# Mutating a minibinder against the methyltransferase RsmD

The surface covered by this binder centred on a target helix, where an exposed methionine lay among charged and polar side chains, and extended onto a neighbouring strand and loop. The target was the bacterial 16S rRNA (guanine(966)-N(2))-methyltransferase RsmD. All structures and binding outcomes here came from computational prediction, not measurement.

Target sequence: MKILSGKFKNQTIFFSKKFKYRPTTSIVRKSLFDALNSLENKDFLDMYAGSGMIGFEASSRGADNVTFIEMNKQHMMQIRKSAESIDFNNFNFLVRDSLRFLRKCDKYDIIFADPPYGIGNLSLLVELACKKLNPGGIFILECSKNESLAGYYKSGKFGDTQLLYWKV

Starting binder sequence: MEFLEFVLEEAKEYLASGRTVKEYKKMVYEVFQDALDYDPDSDDFGEILEEFKEVMELLNKFEKENQ

Computed backbone of the complex, before any changes:
């Protein structure tokens, strides 16, 4: 997979088909970042990071800091491998359970989450993430189009998946 | 086994790209240390520690064989 735009455009992000996670498509990534304004001076959190594709795209598009949360160590090893060829000094790599991390973490300007389907209690994830946004911050959830959640101000549908946006 | 296969193939890829097994070991060490430091009282701690030991033994052997 490759970064779509910005300082690191066309840089390869490693992706293994042996991993049983759903990669965010280039169409979804483009829609997500087109909906966001400038990322300069923004702290970006990539939760359930998987390959880290969203966090890497954010770094390329000018985010000041990018934090990857991924509980699977194999996935984190791939994220760190991809990061070795990206000239960006403000990556943070944390092997953490995402909900437990959210209960104690600092605040962020932009939080993205793409949890595995069927992990349960997406309403709790939304609640916790929104509490960790700086003023004017945005939480974005990628989830099944069949999920019914409240309080988002913007949405987009992409086949079987959707993006939902919350602002504080 | 599947995890150890993954780690070994990644180490081989590091060598093929002109990097060292030592560099790969450092990255693996840091990933495991972060995971072990997060919640040493978790139900998973012992399993993670055992995986760490197995992985490092594998990588130490591979490094020695490729010196």
């Amino acid at each position: 997979m490759k970064i779509l735009s910005g300082k690191f455009k066309n840089q390869t992000i490693f992706f293994s088909k042996k991993f049983k996670y759903r990669p965010t498509t280039s169409i979804v990534r483009k829609s997500l970042f087109d909906a966001l304004n400038s990322l300069e001076n923004k702290d970006f959190l990539d939760m359930y990071a998987g390959s880290g594709m969203i966090g890497f795209e954010a770094s390329s598009r000018g985010a000041d800091n990018v934090t990857f949360i991924e509980m699977n160590k194999q996935h984190m090893m791939q994220i760190r491998k991809s990061a070795e060829s990206i000239d960006f000094n403000n990556f943070n790599f944390l092997v953490r359970d995402s909900l437990r991390f959210l209960r104690k973490c600092d605040k962020y300007d932009i939080i993205f989450a793409d949890p595995p389907y069927g992990i349960g209690n997406l309403s709790l994830l939304v609640e916790l993430a929104c509490k960790k946004l700086n003023p004017g911050g945005i939480f974005i959830l990628e989830c099944s189009k069949n999920e019914s959640l409240a309080g988002y101000y913007k949405s987009g549908k992409f086949g079987d998946t959707q993006l939902l946006y919350w602002k504080v | 086994m599947e995890f150890l296969e993954f780690v070994l193939e990644e180490a081989k890829e590091y060598l093929a790209s002109g990097r060292t097994v030592k560099e790969y070991k450092k990255m693996v060490y840091e990933v495991f240390q972060d995971a072990l430091d997060y919640d040493p009282d978790s139900d998973d701690f012992g399993e993670i520690l055992e995986e760490f030991k197995e992985v490092m033994e594998l990588l130490n052997k591979f490094e020695k064989e490729n010196q």

The 67-residue binder met the target mainly through its first two helices. Each candidate was made from, and compared with, the current lead, meaning the best design so far. Mutations always refer to binder residues.

## 1. E9Q

E9, in helix 1, had no steady contact with the target. The predicted effect of E9Q was neutral for binding, and it was not kept. Q9 also found no lasting partner, which probably explained the indifference.

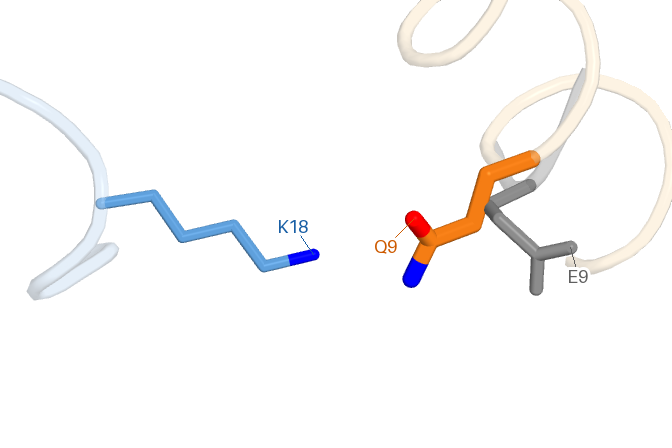
E9Q near target K18, with the old side chain gray, the new one orange and the target blue. These views use one predicted model apiece and draw its polar contacts as dashes; the discussion ignores those that don't recur across predictions.

## 2. F6H, R19H and A35Y

F6 in helix 1 lay against target F19, Q74, M77 and Q78, loop residue R19 formed a salt bridge with target E84, and A35 in helix 2 touched target V95. The variant was predicted to bind far worse. It could not be placed reliably, and no single mutation could be blamed.

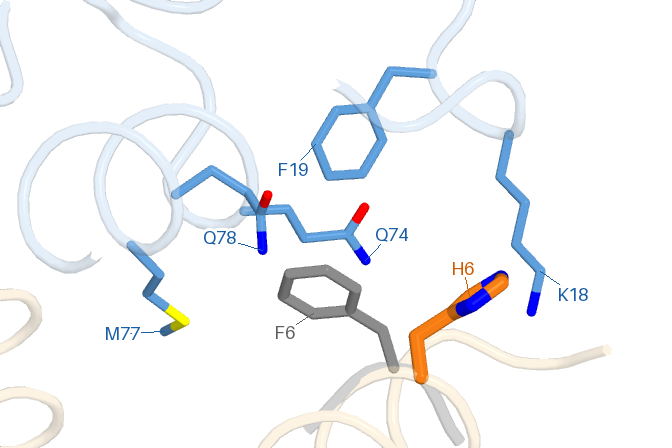
F6H laid onto the earlier pose, near target F19, Q74, M77 and Q78.

## 3. E10R

E10 in helix 1 hydrogen-bonded to target Q78 and paired with target K81. Carrying E10R, the binder was expected to attach about as firmly, and the current lead stayed. The pose changed, however, with R10 against target S31. Reversing the charge beside K81 may have disfavored the original arrangement.

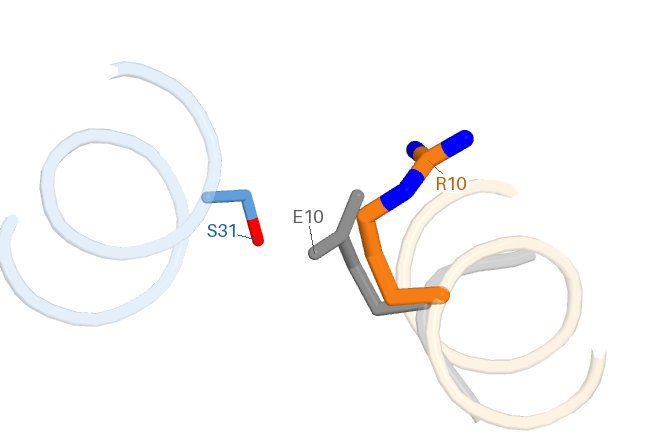
E10R near target S31, with the old binder laid onto the new pose.

## 4. E13R

E13, a turn further along, also formed a salt bridge with target K81. The computed effect of E13R was unfavorable for binding. R13 put a positive charge near that lysine, suggesting repulsion. Binder E10 also lost its hydrogen bond to target Q78, and binder Y14 its packing against target E84.

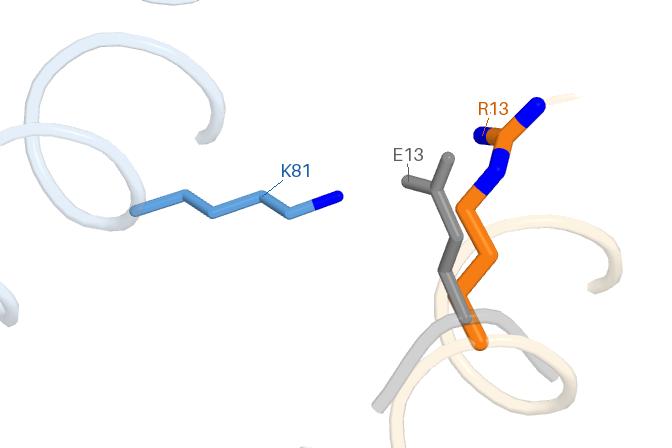
E13R beside target K81.

## 5. F32L

F32 in helix 2 rested on target K73 and M77. The F32L variant was predicted to bind about equally and was not adopted. Leucine kept both partners, while binder F3 and E30 gained packing against target K73 and R80, respectively. An aromatic ring seemed dispensable here.

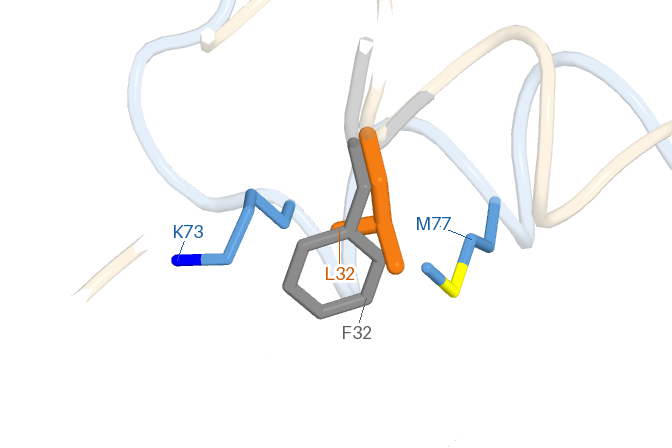
F32L beside target K73 and M77.

## 6. M27L

M27 in helix 2 lay against target M77 and R80. Carrying M27L, the binder was predicted to attach more firmly, and it became the current lead. L27 kept those contacts and added target K81, although binder E10 lost its hydrogen bond to target Q78. Branched leucine probably fitted better between the methionine and the hydrocarbon stems of the basic residues.

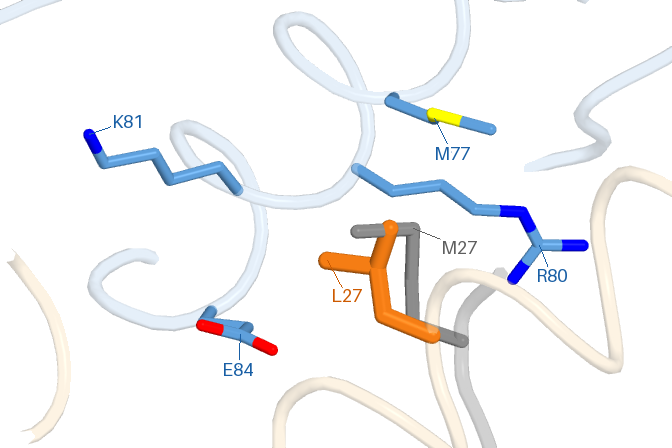
M27L among target M77, R80, K81 and E84.

## 7. E10Y

E10 still held its salt bridge to target K81. The modelled effect of E10Y was strongly unfavorable for binding. No dependable pose emerged. Since arginine had also unsettled the binder's placement, the acid probably helped anchor this pose.

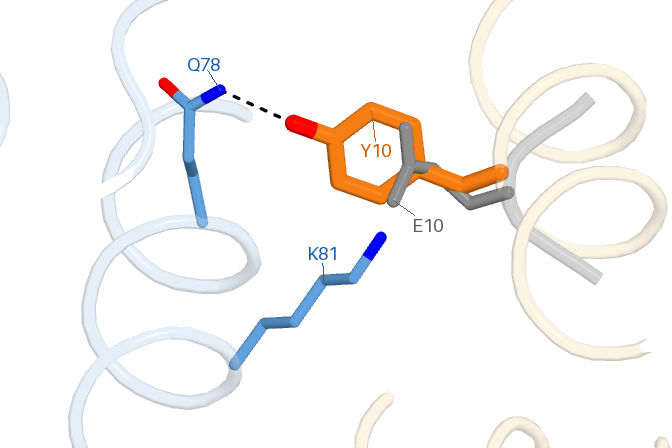
E10Y near target Q78 and K81.

## 8. F3Q

F3, early in helix 1, touched target Q74 and M77. The F3Q variant was predicted to bind better and became the current lead. Q3 stayed against target Q74 and hydrogen-bonded to it, while binder V7 came into contact with target M77. An amide likely suited the polar Q74 better than a ring had.

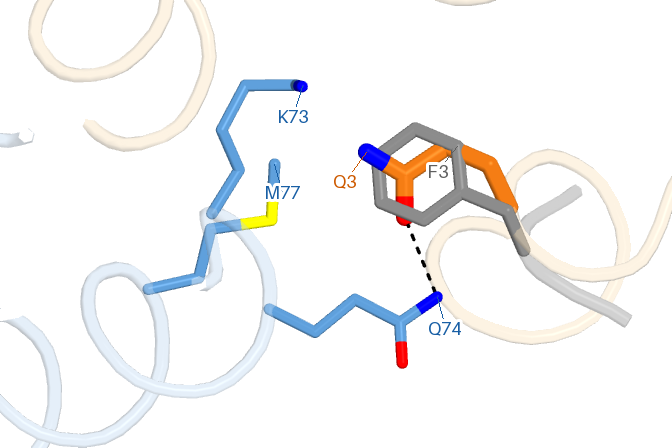
F3Q beside target K73, Q74 and M77.

## 9. L27Y

L27 sat among target M77, R80 and K81. Carrying L27Y, the binder was expected to attach much less firmly. Its placement was uncertain, but a rigid phenol ring may have been too bulky for a space that accepted methionine and leucine.

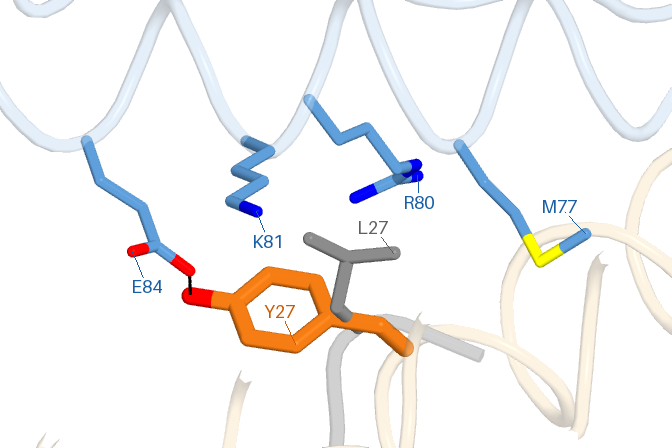
L27Y near target M77, R80, K81 and E84.

## 10. E9Q

In the current lead, E9 now formed a salt bridge with target K18. The predicted effect of E9Q was again neutral for binding, and E9 stayed. Q9 made no stable contact, so the bridge apparently contributed little.

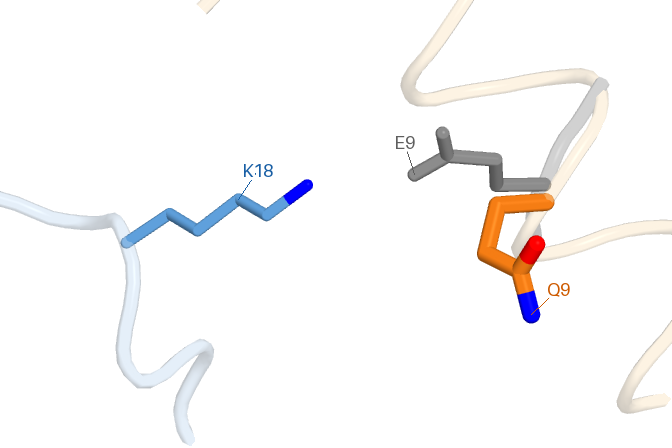
E9Q beside target K18.

## 11. V31F

V31 in helix 2 nestled against target K73, M76 and M77. The V31F variant was computed to bind far worse. No reliable complex was found, possibly because the ring could not fit where the binder and target helices met closely.

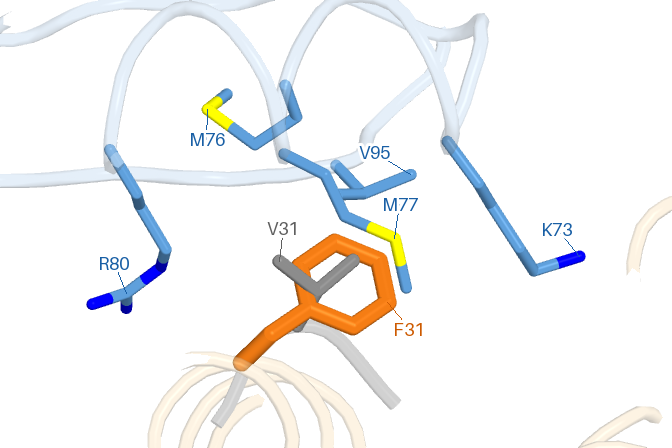
V31F near target K73, M76, M77, R80 and V95.

## 12. E2D, L27H and D34S

E2, in the opening loop, grazed target Q74, and L27 touched target M77, R80 and K81. D34 in helix 2 contacted target L94, hydrogen-bonded to the target's V95 backbone and paired with its R96. With all three mutations, the binder was predicted to attach much less firmly. No pose was trustworthy. Polar histidine at position 27 was a plausible cause, but was not tested alone.

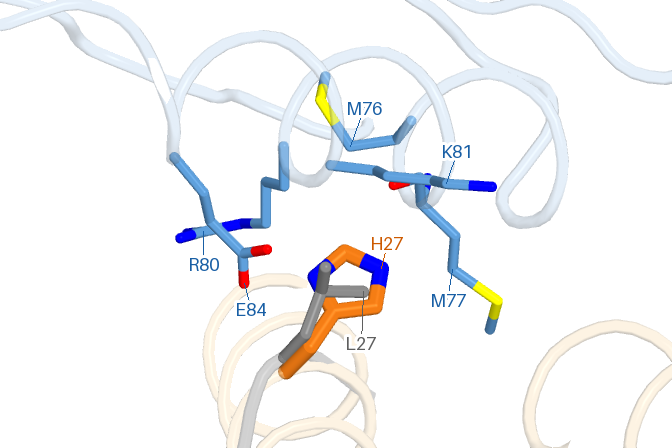
L27H laid onto the earlier pose, near target M77, R80 and K81.

## 13. V7S, V31I and Y38L

V7 in helix 1 touched target M77. In helix 2, V31 met target K73, M76 and M77, and Y38 leaned on target R96. The combined effect was predicted to be strongly unfavorable for binding. Without a credible pose, lost packing at positions 7 or 38 could not be distinguished from crowding at 31.

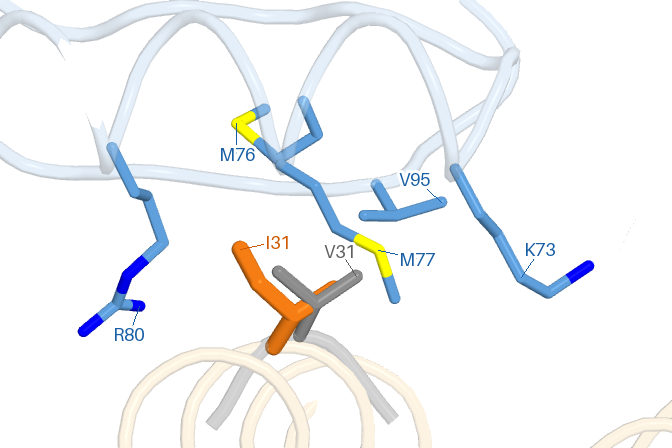
V31I near target K73, M76, M77, R80 and V95.

## 14. E2S, F6N and A35V

E2 brushed target Q74, F6 covered target F19, Q74, M77 and Q78, and A35 touched target V95. The variant was modelled as binding far worse. S2 had no steady partner, N6 touched target K18 and hydrogen-bonded to target Q74, and V35 met target K73 and V95. Binder Q3 lost its hydrogen bond to Q74, and binder V7 left M77. Losing the aromatic packing may have mattered, though the mutations were not separated.

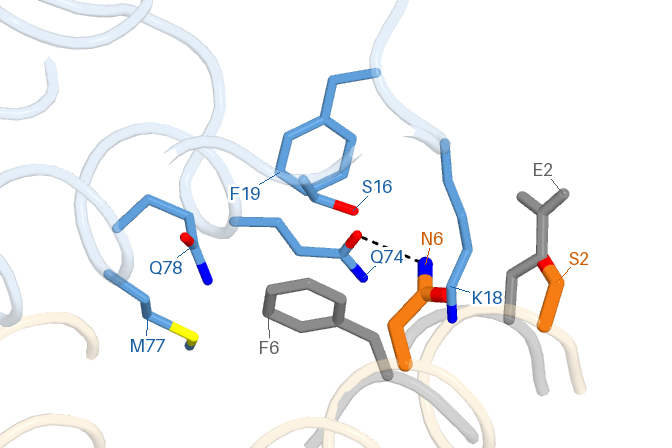
F6N and E2S near target K18, F19, Q74, M77 and Q78.

## 15. F32W

F32 still rested on target K73 and M77. Carrying F32W, the binder was expected to attach much less firmly. W32 kept both partners, and binder E10 regained its hydrogen bond to target Q78, but binder V7, E9 and Y14 lost contacts with target M77, K18 and K81, respectively. The larger indole may have shifted helix 1.

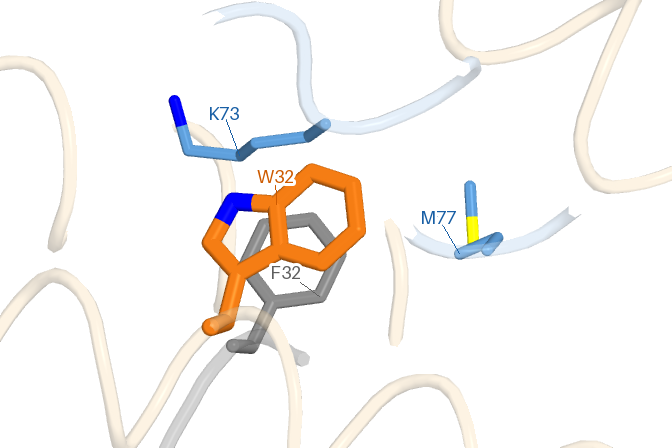
F32W beside target K73 and M77.

## 16. D34Y

D34 engaged target L94, the V95 backbone and R96. The computed effect of D34Y was strongly unfavorable for binding. The binder took a different pose, with Y34 against target K154, S155, G156 and F158. The original site along the strand probably needed a short polar side chain.

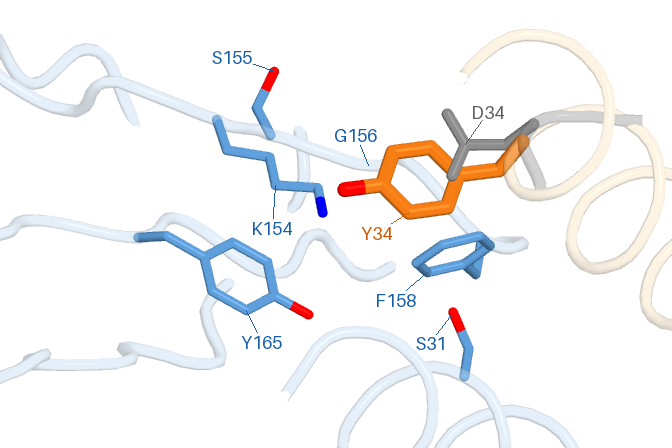
D34Y near target K154, S155, G156 and F158, with the old binder laid onto the new pose.

## 17. E9Q, F32Y and D34S

E9 paired with target K18, F32 lay on target K73 and M77, and D34 engaged target L94, V95 and R96. The variant was predicted to bind better and became the current lead, with all three mutations.

Q9 lost the salt bridge, and Y32 preserved the ring's contacts. S34 hydrogen-bonded to the backbone of target F93 and V95 and to target R96. Binder Y14 and E30 gained packing against target E84 and R80, although binder R19 neared the like-charged target K81. Serine may have fitted the strand more closely, but its contribution could not be separated from that of Y32. E9Q alone had been neutral.

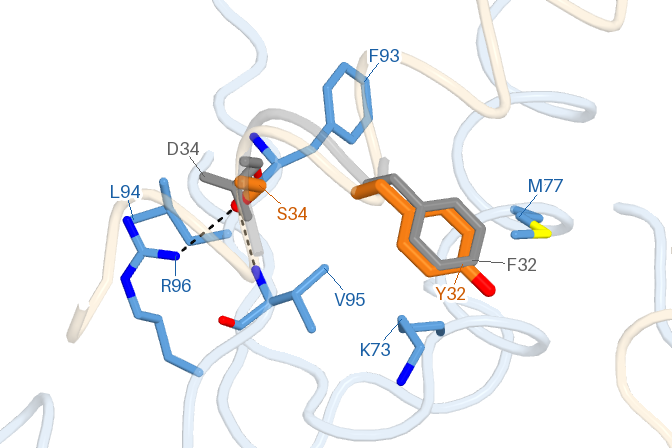
D34S and F32Y near target K73, M77, F93, V95 and R96.

## 18. Y38H

Y38 lay against target R96 and R100 and hydrogen-bonded to the latter. Carrying Y38H, the binder was predicted to attach about as firmly, and the mutation was not kept. H38 touched and hydrogen-bonded to target R96, while binder S34 lost its bond to target F93. Gains and losses seemed to balance.

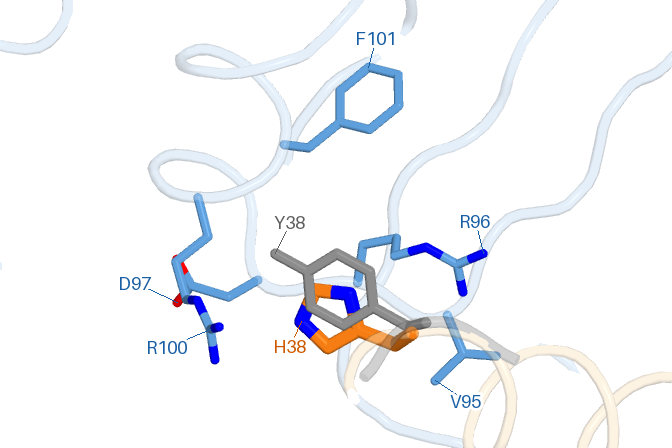
Y38H near target R96, D97 and R100.

## The final design and what the target favors

The best design was candidate 17, carrying F3Q, E9Q, M27L, F32Y and D34S. It was predicted to bind far better than the start, with a confidently modelled interface.

Final binder sequence: MEQLEFVLQEAKEYLASGRTVKEYKKLVYEVYQSALDYDPDSDDFGEILEEFKEVMELLNKFEKENQ

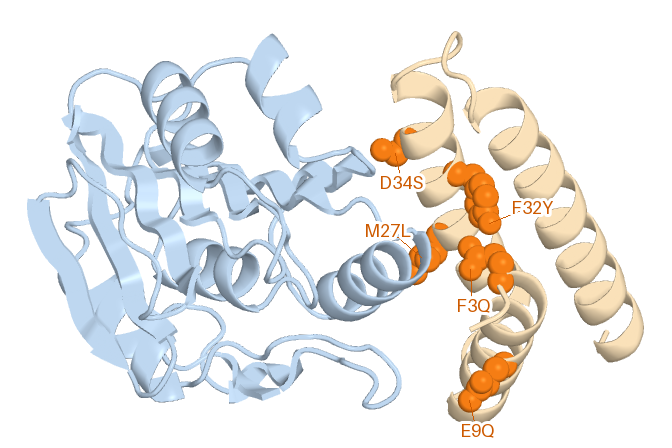
The final complex, with the target pale blue, the binder pale orange and mutated side chains as orange spheres.

The predictions favored close nonpolar packing around target M77, supplied by binder F6, V7, L27, V28, V31 and Y32. Size appeared to matter: leucine did best at 27, valine was never improved upon at 31, and position 32 accepted leucine, phenylalanine or, alongside other mutations, tyrosine.

Around this patch, they favored polar partners: glutamine at 3 for target Q74, acids at 10 and 13 for target K81, and a short hydrogen-bonding residue at 34 for the target strand. Tyrosine or histidine served at 38 beside target R96, while the charge at 9 mattered little. They argued against tyrosine at 10, 27 or 34, phenylalanine at 31, tryptophan at 32, and replacing the acids facing K81 with positive charge.